User: What surface of the target does this antibody Fv cover? The target is a heavy metal-associated domain-containing protein from Ferrovibrio.

Target: MYVLSIEGMTCEACKRAISTAIGLAAPGIPFEVDLARNQVRFNALPTTAQATVRNAIRDAGYGILETGSR

Starting design: VH: QVHLVQSGSELKKPGASVKVSCKASGYTFTQYAIKWVRQAPGQGLEWMGWIDPFDGYIAYAQGFTGRFVFSLDTSVDTAFLEISSLKTEDTGIYYCATTLIEYDDDDDDTERENSVWGRGTLVTVSS VL: QSVLTQPPSASGTPGQSVNISCSGSSSLIRNNDLYWYQQLPGTAPKLLIYRNTKRPSGVPDRFSGSKSDTSASLAISGLRSEDEADYYCATWDPSIREYLFGGGTKLTVL

In silico complex, binder last:
Amino acid sequence: MYVLSIEGMTCEACKRAISTAIGLAAPGIPFEVDLARNQVRFNALPTTAQATVRNAIRDAGYGILETGSR
Amino acid sequence: QVHLVQSGSELKKPGASVKVSCKASGYTFTQYAIKWVRQAPGQGLEWMGWIDPFDGYIAYAQGFTGRFVFSLDTSVDTAFLEISSLKTEDTGIYYCATTLIEYDDDDDDTERENSVWGRGTLVTVSS
Amino acid sequence: QSVLTQPPSASGTPGQSVNISCSGSSSLIRNNDLYWYQQLPGTAPKLLIYRNTKRPSGVPDRFSGSKSDTSASLAISGLRSEDEADYYCATWDPSIREYLFGGGTKLTVL
């Protein structure tokens, strides 16, 4: 599991913007956006898609506080 | 114990350069982004930007896109701030800081934030 | 422009309560999480409140945060002389991709 803790993801509109950005950047890769925990979670995120996903989140206006694997 | 240990005070002349270090211990360095914050004498806090040791990503605040450079040496868990072409208005205290996320394995809450700050590095630029 | 505004000073007497305000546009305050930092004289800032109302481990519950559409408030109850410090509100603003600090409030305990 690949988990990103997000700075600035505070509302449903933020969740939708992040979800859209990830979906465009890494089509077909499943993910969950958890607003209550301020996390984006991937069951599996290929190494080749990690940079693309991270850049999509940052380009949408959000920060990455923590990167974890579980 | 989690620490950010910063290098000592610097006295410089205008036009010189300075490199401030910020050594992390007690946590996984690549897991958390590091921010830099400036405080001019008698003034408030200014966010200068941040660097993510996980992938090396850097973002500078608008006022810090010139002479200020963030860098890392992940072999010694250290972040650096370099300021070139020093000006007297660069005088101030420079902090590194991170946000840690603590997970409680015996509570129904899954995380709690805390912050860790270095003690700051005083940079004095005087002719 | 994205600006967090704080009164430059506040005061209270030991044992009483004080509120320190942090104001901004409704789009800035309503849409983003507010953070509060304490800076004791000669020390680094310390996080008191994150995500509007939450306290890190070790921060006593006499410090509390609240938020409305255009302002946030830090409340300090049971005021002590050691609470004399500068207090800063802060937020991440996605629209400009910057972390913003308020100008700070110097709290005096008389």

Expert: It covers target strand residues around E7 and L65 to T67, the helix carrying R54 and R58, and the patch around R37. Numbering is sequential along each chain. Everything said here about structure and binding comes from computation, not measurement.

User: What's heavy Y32K likely to do to binding?

Expert: Likely enhance it. In CDR-H1, the tyrosine hydrogen-bonds to target E66 and rests against it. Lysine stays close and forms a salt bridge, and that charge pairing probably outweighs the loss of heavy I101 and Y103 contacts with E66. This design becomes the baseline.

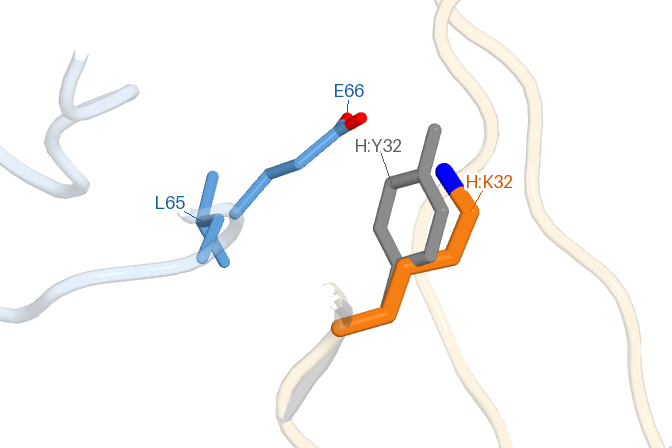
Heavy Y32K near target L65 and E66, with the old side chain gray, the new one orange and target residues blue. Here and below, any dashes link polar atoms that lie close in one sampled model; the text follows the consensus of the predictions, so the two can differ.

User: What does heavy Q31E, next door, do to affinity?

Expert: It leaves predicted affinity about the same, so the baseline stays. Glutamate puts a negative charge near target E66, but the backbone hydrogen bond to target T67 persists, and that may matter more than the side chain.

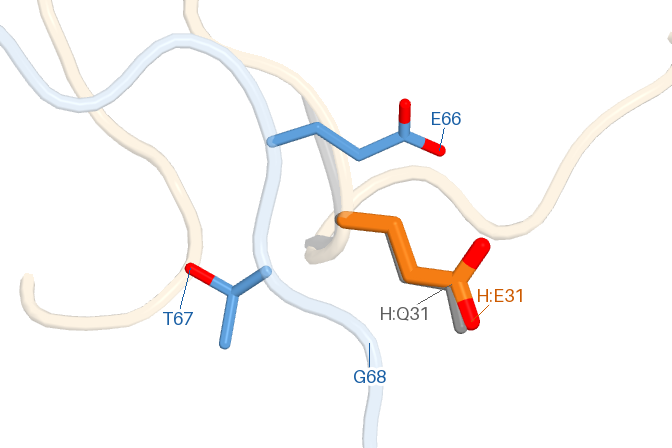
Heavy Q31E beside target E66, T67 and G68.

User: Explain what light W92Q does to binding.

Expert: It greatly impairs predicted binding and is dropped. This CDR-L3 tryptophan lies against target E7 and G8 and hydrogen-bonds to the G61 backbone. Glutamine still touches E7 but bonds to the G8 backbone instead. Glycines leave the target's main chain exposed, and a broad ring probably covers it better.

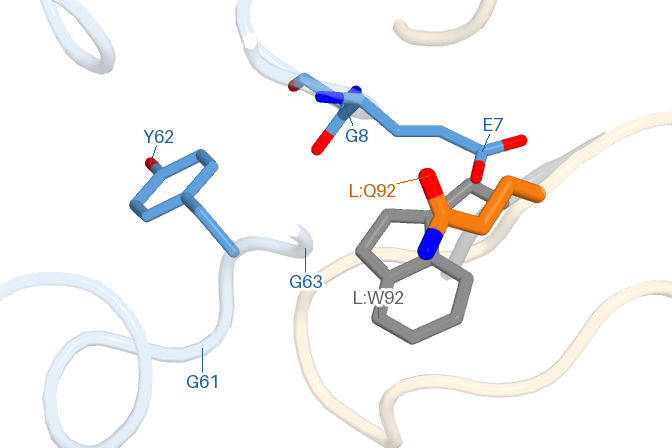
Light W92Q with target E7, G8 and G61.

User: Tell me whether heavy K35R, heavy F54I and light R97L together affect binding.

Expert: They seem to: predicted binding weakens sharply, so none is kept. Heavy R35 preserves a salt bridge to target E7. Heavy I54 still meets target R54 and T67 but misses Y2, which phenylalanine reaches. Light L97 cannot make arginine's hydrogen bonds to the target backbone at R58 and D59. Either loss could contribute.

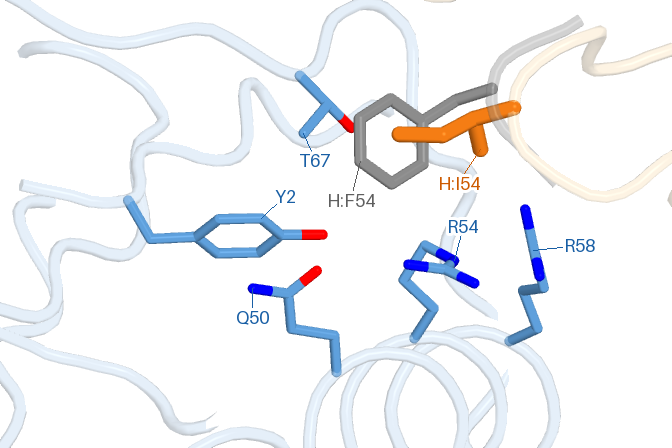
Heavy F54I near target Y2, R54 and T67.

User: What are heavy K32Y, light P94L and light Y99F likely to do?

Expert: Likely diminish binding greatly, and the baseline stands. In the baseline, heavy K32 pairs with target E66, light P94 sits against target G61 and Y62, and light Y99 grazes target E7. The variant has no reliably predicted binding arrangement, so contacts cannot explain the drop.

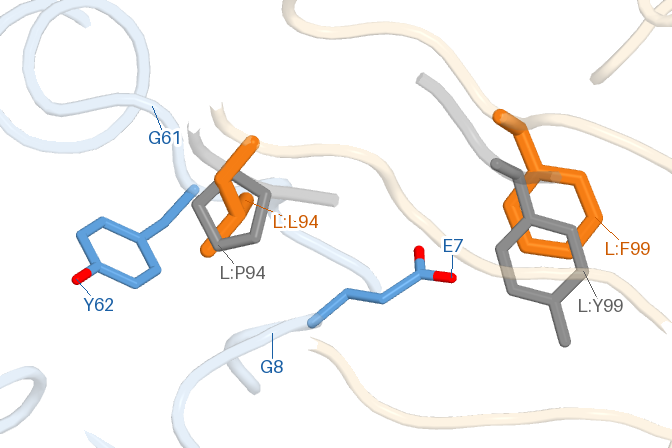
Light P94L and Y99F with target E7, G61 and Y62.

User: What do heavy F54K, heavy T99V and light Y35D do to affinity?

Expert: They reduce predicted affinity by a large margin and are discarded. Heavy V99 sits more snugly against target L65 than threonine does. However, heavy K54 loses target Y2 and puts a positive charge beside target R54, while light D35 brings a negative one near target E7. The binder shifts position, perhaps through repulsion, though no substitution can be singled out.

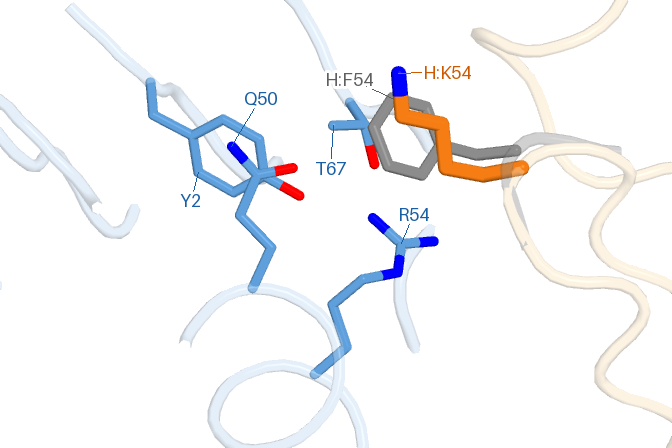
Heavy F54K near target Y2, R54 and T67.

User: Explain what heavy E111V, heavy E113R and light R97K do.

Expert: They enhance predicted binding, and all enter the baseline. In CDR-H3, heavy E113 has no stable target contact, whereas arginine forms a salt bridge with target E7 and a hydrogen bond to the I6 backbone. Heavy V111 lies against target R37, as glutamate does. Light K97 gives up the bond to the target's R58 backbone but keeps the one to D59. The new charge pair is a plausible cause, though it isn't isolated.

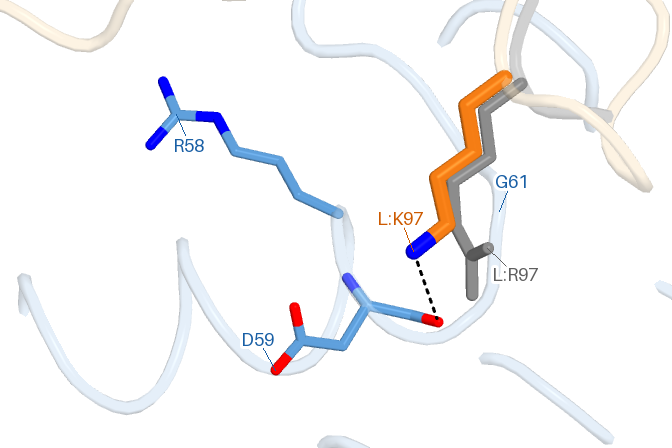
Light R97K with target R58, D59 and G61.

User: Tell me whether heavy D55H affects binding.

Expert: It seems to: predicted binding weakens greatly, so aspartate stays. From CDR-H2, it forms salt bridges with target R54 and R58. Histidine, usually uncharged, loses them and settles against target Q50 and A51. That arginine-bearing helix apparently favors an acidic partner.

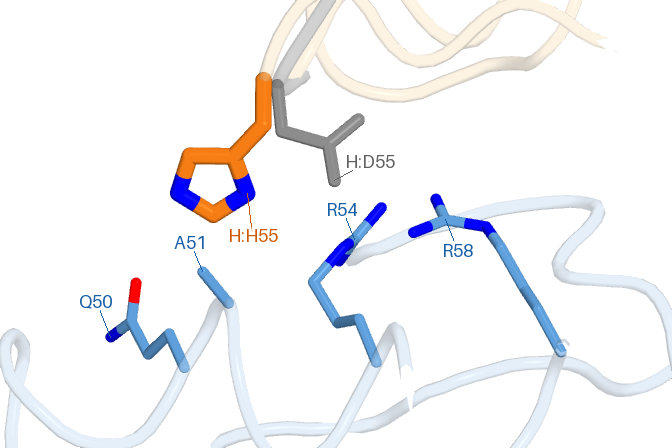
Heavy D55H with target Q50, A51, R54 and R58.

User: What are heavy Q31R, heavy Y103L and light D33Y likely to do?

Expert: Likely very little, and the baseline is unchanged. Heavy R31 keeps the backbone bond to target T67, and light Y33 touches target T10 as aspartate does. Heavy L103 loses tyrosine's hydrogen bond to target Q39 and only brushes R70. These positions look tolerant, although opposing effects could cancel.

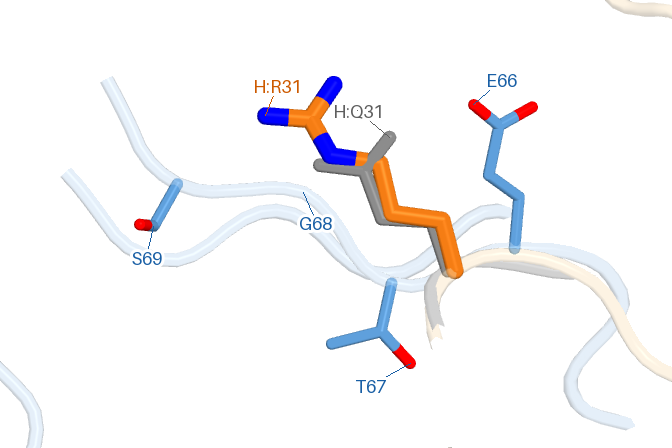
Heavy Q31R beside target E66 and T67.

User: What does reverting with heavy V111E do to affinity?

Expert: It leaves predicted affinity roughly alone, so valine stays. Glutamate keeps the contact with target R37 and hydrogen-bonds to target N38, while light R51 loses its own bond to N38. This suggests the earlier gain owes more to heavy R113, light K97 or both.

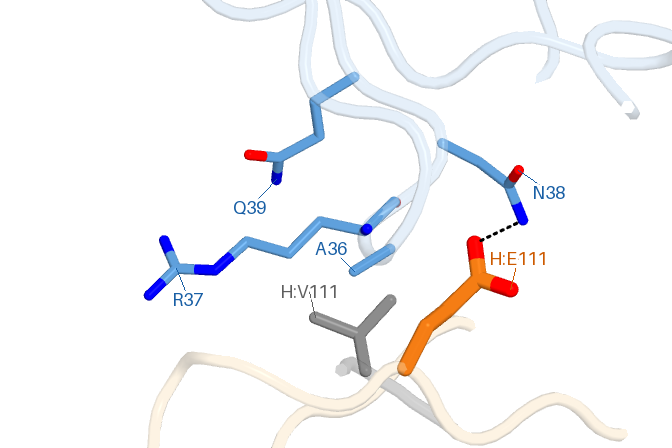
Heavy V111E near target R37 and N38.

User: Explain what heavy D55L, heavy Y57T and light Y35H do.

Expert: They impair predicted binding and are not kept. Heavy L55 trades the salt bridges to target R54 and R58 for contact with A51, while heavy T57 still touches R58. Light H35 loses tyrosine's hydrogen bond to target E7, and light Y99 lets go of E7 too. Losing the acid fits the heavy D55H result, but the other substitutions may contribute.

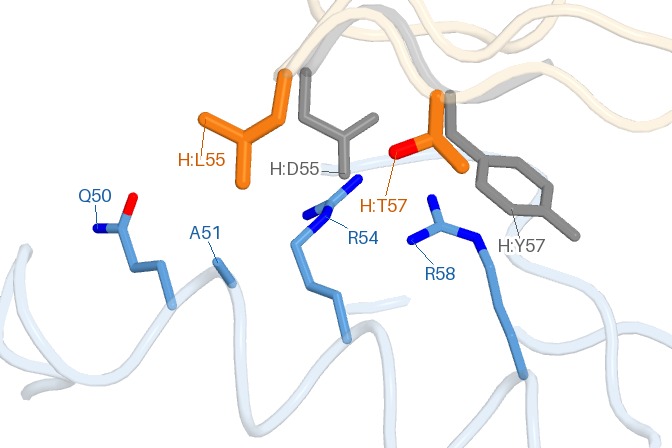
Heavy D55L and Y57T with target A51, R54 and R58.

User: Tell me whether light P94N affects binding.

Expert: It doesn't appear to in the predictions, and proline stays. Proline rests on target G61, whereas asparagine touches target Y62 and hydrogen-bonds to the G8 backbone. The exchange seems about even.

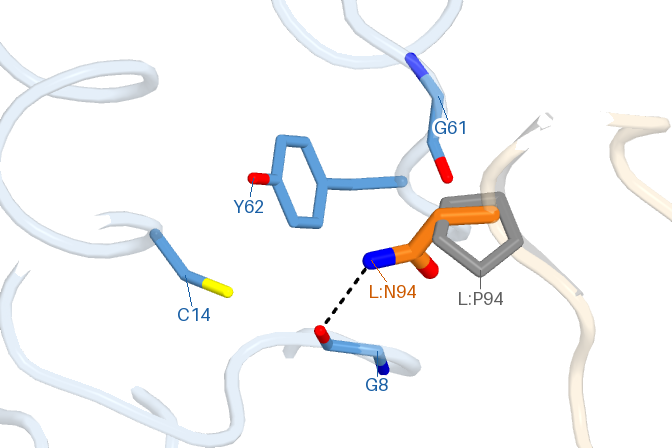
Light P94N with target G8, G61 and Y62.

User: What's heavy V111L likely to do?

Expert: Likely nothing much, so the baseline holds. Leucine lies against target R37 just as valine does, and its extra bulk finds no new partner.

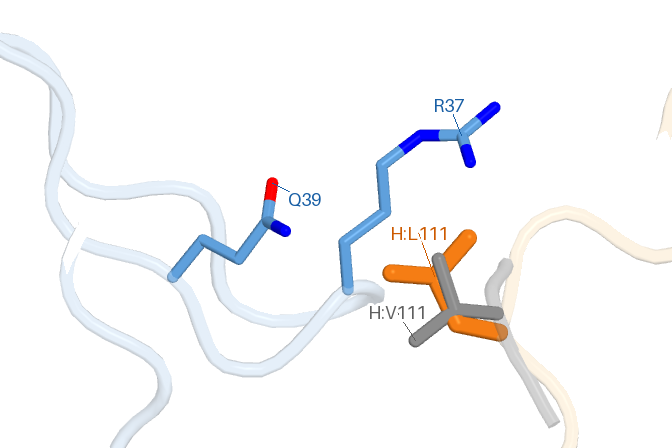
Heavy V111L near target R37 and Q39.

User: What does heavy V111L do to affinity alongside heavy K35N and light Y35N?

Expert: Predicted affinity stays about level, and none is adopted. Heavy L111 still meets target R37. Neither asparagine holds a stable contact, so heavy K35's slight touch on target L65 and light Y35's hydrogen bond to target E7 disappear. Light Y99 also releases E7, while heavy W50 gains contact with it. Those tyrosine bonds seem dispensable here, perhaps because heavy R113 retains its salt bridge.

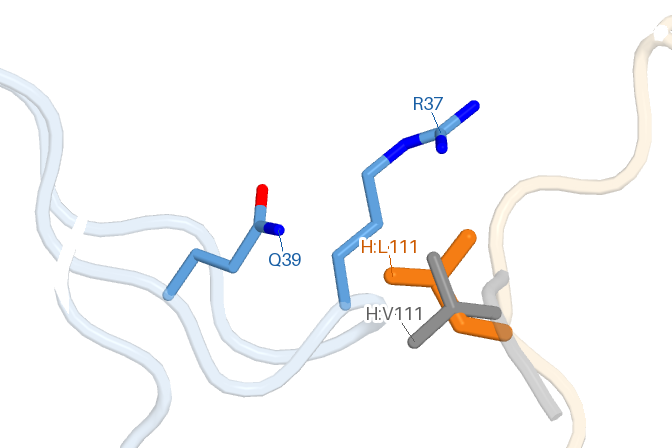
Heavy V111L, from the combined design, near target R37 and Q39.

User: Explain what heavy K32Y, heavy L100M and heavy R113E do.

Expert: They impair predicted binding and are set aside. Heavy Y32 offers target E66 a hydrogen bond in place of a salt bridge. Heavy E113 loses target E7 and I6 and only skims N38. Heavy position 100 has no lasting target contact either way. Removing the positive partners of both glutamates probably explains the decline.

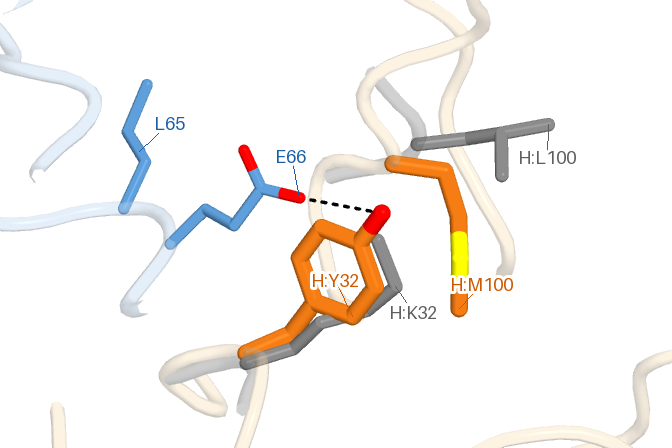
Heavy K32Y and L100M near target L65 and E66.

User: Which design comes out best overall?

Expert: The one carrying heavy Y32K, E111V and E113R with light R97K. It is predicted to bind far better than the starting design, with a confidently modelled interface.

Final design: VH: QVHLVQSGSELKKPGASVKVSCKASGYTFTQKAIKWVRQAPGQGLEWMGWIDPFDGYIAYAQGFTGRFVFSLDTSVDTAFLEISSLKTEDTGIYYCATTLIEYDDDDDDTVRRNSVWGRGTLVTVSS VL: QSVLTQPPSASGTPGQSVNISCSGSSSLIRNNDLYWYQQLPGTAPKLLIYRNTKRPSGVPDRFSGSKSDTSASLAISGLRSEDEADYYCATWDPSIKEYLFGGGTKLTVL

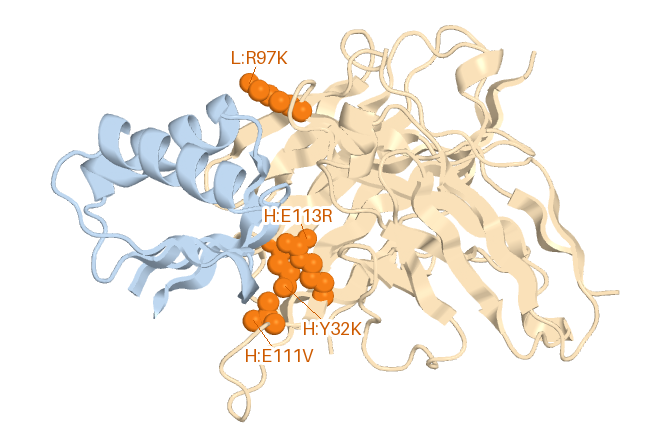
The final complex, with the target pale blue, the binder pale orange and side chains that differ from the start as orange spheres.

User: So what does this target want from a binder?

Expert: The predictions favor matched charges: lysine at heavy 32 for target E66, aspartate at heavy 55 alongside heavy D52 for target R54 and R58, and probably arginine at heavy 113 for target E7.

They also favor tryptophan at light 92, over target E7 and G61. Less certainly, since these change only in combination, they favor an aromatic ring at heavy 54 to reach target Y2 and a long basic side chain at light 97 to bond with the target's D59 backbone. Heavy 31 and 111 tolerate varied side chains, and light 94 accepts proline or asparagine.

The predictions argue against removing the acid at heavy 55 or the ring at light 92, and more tentatively against placing like charges beside target E7 or R54.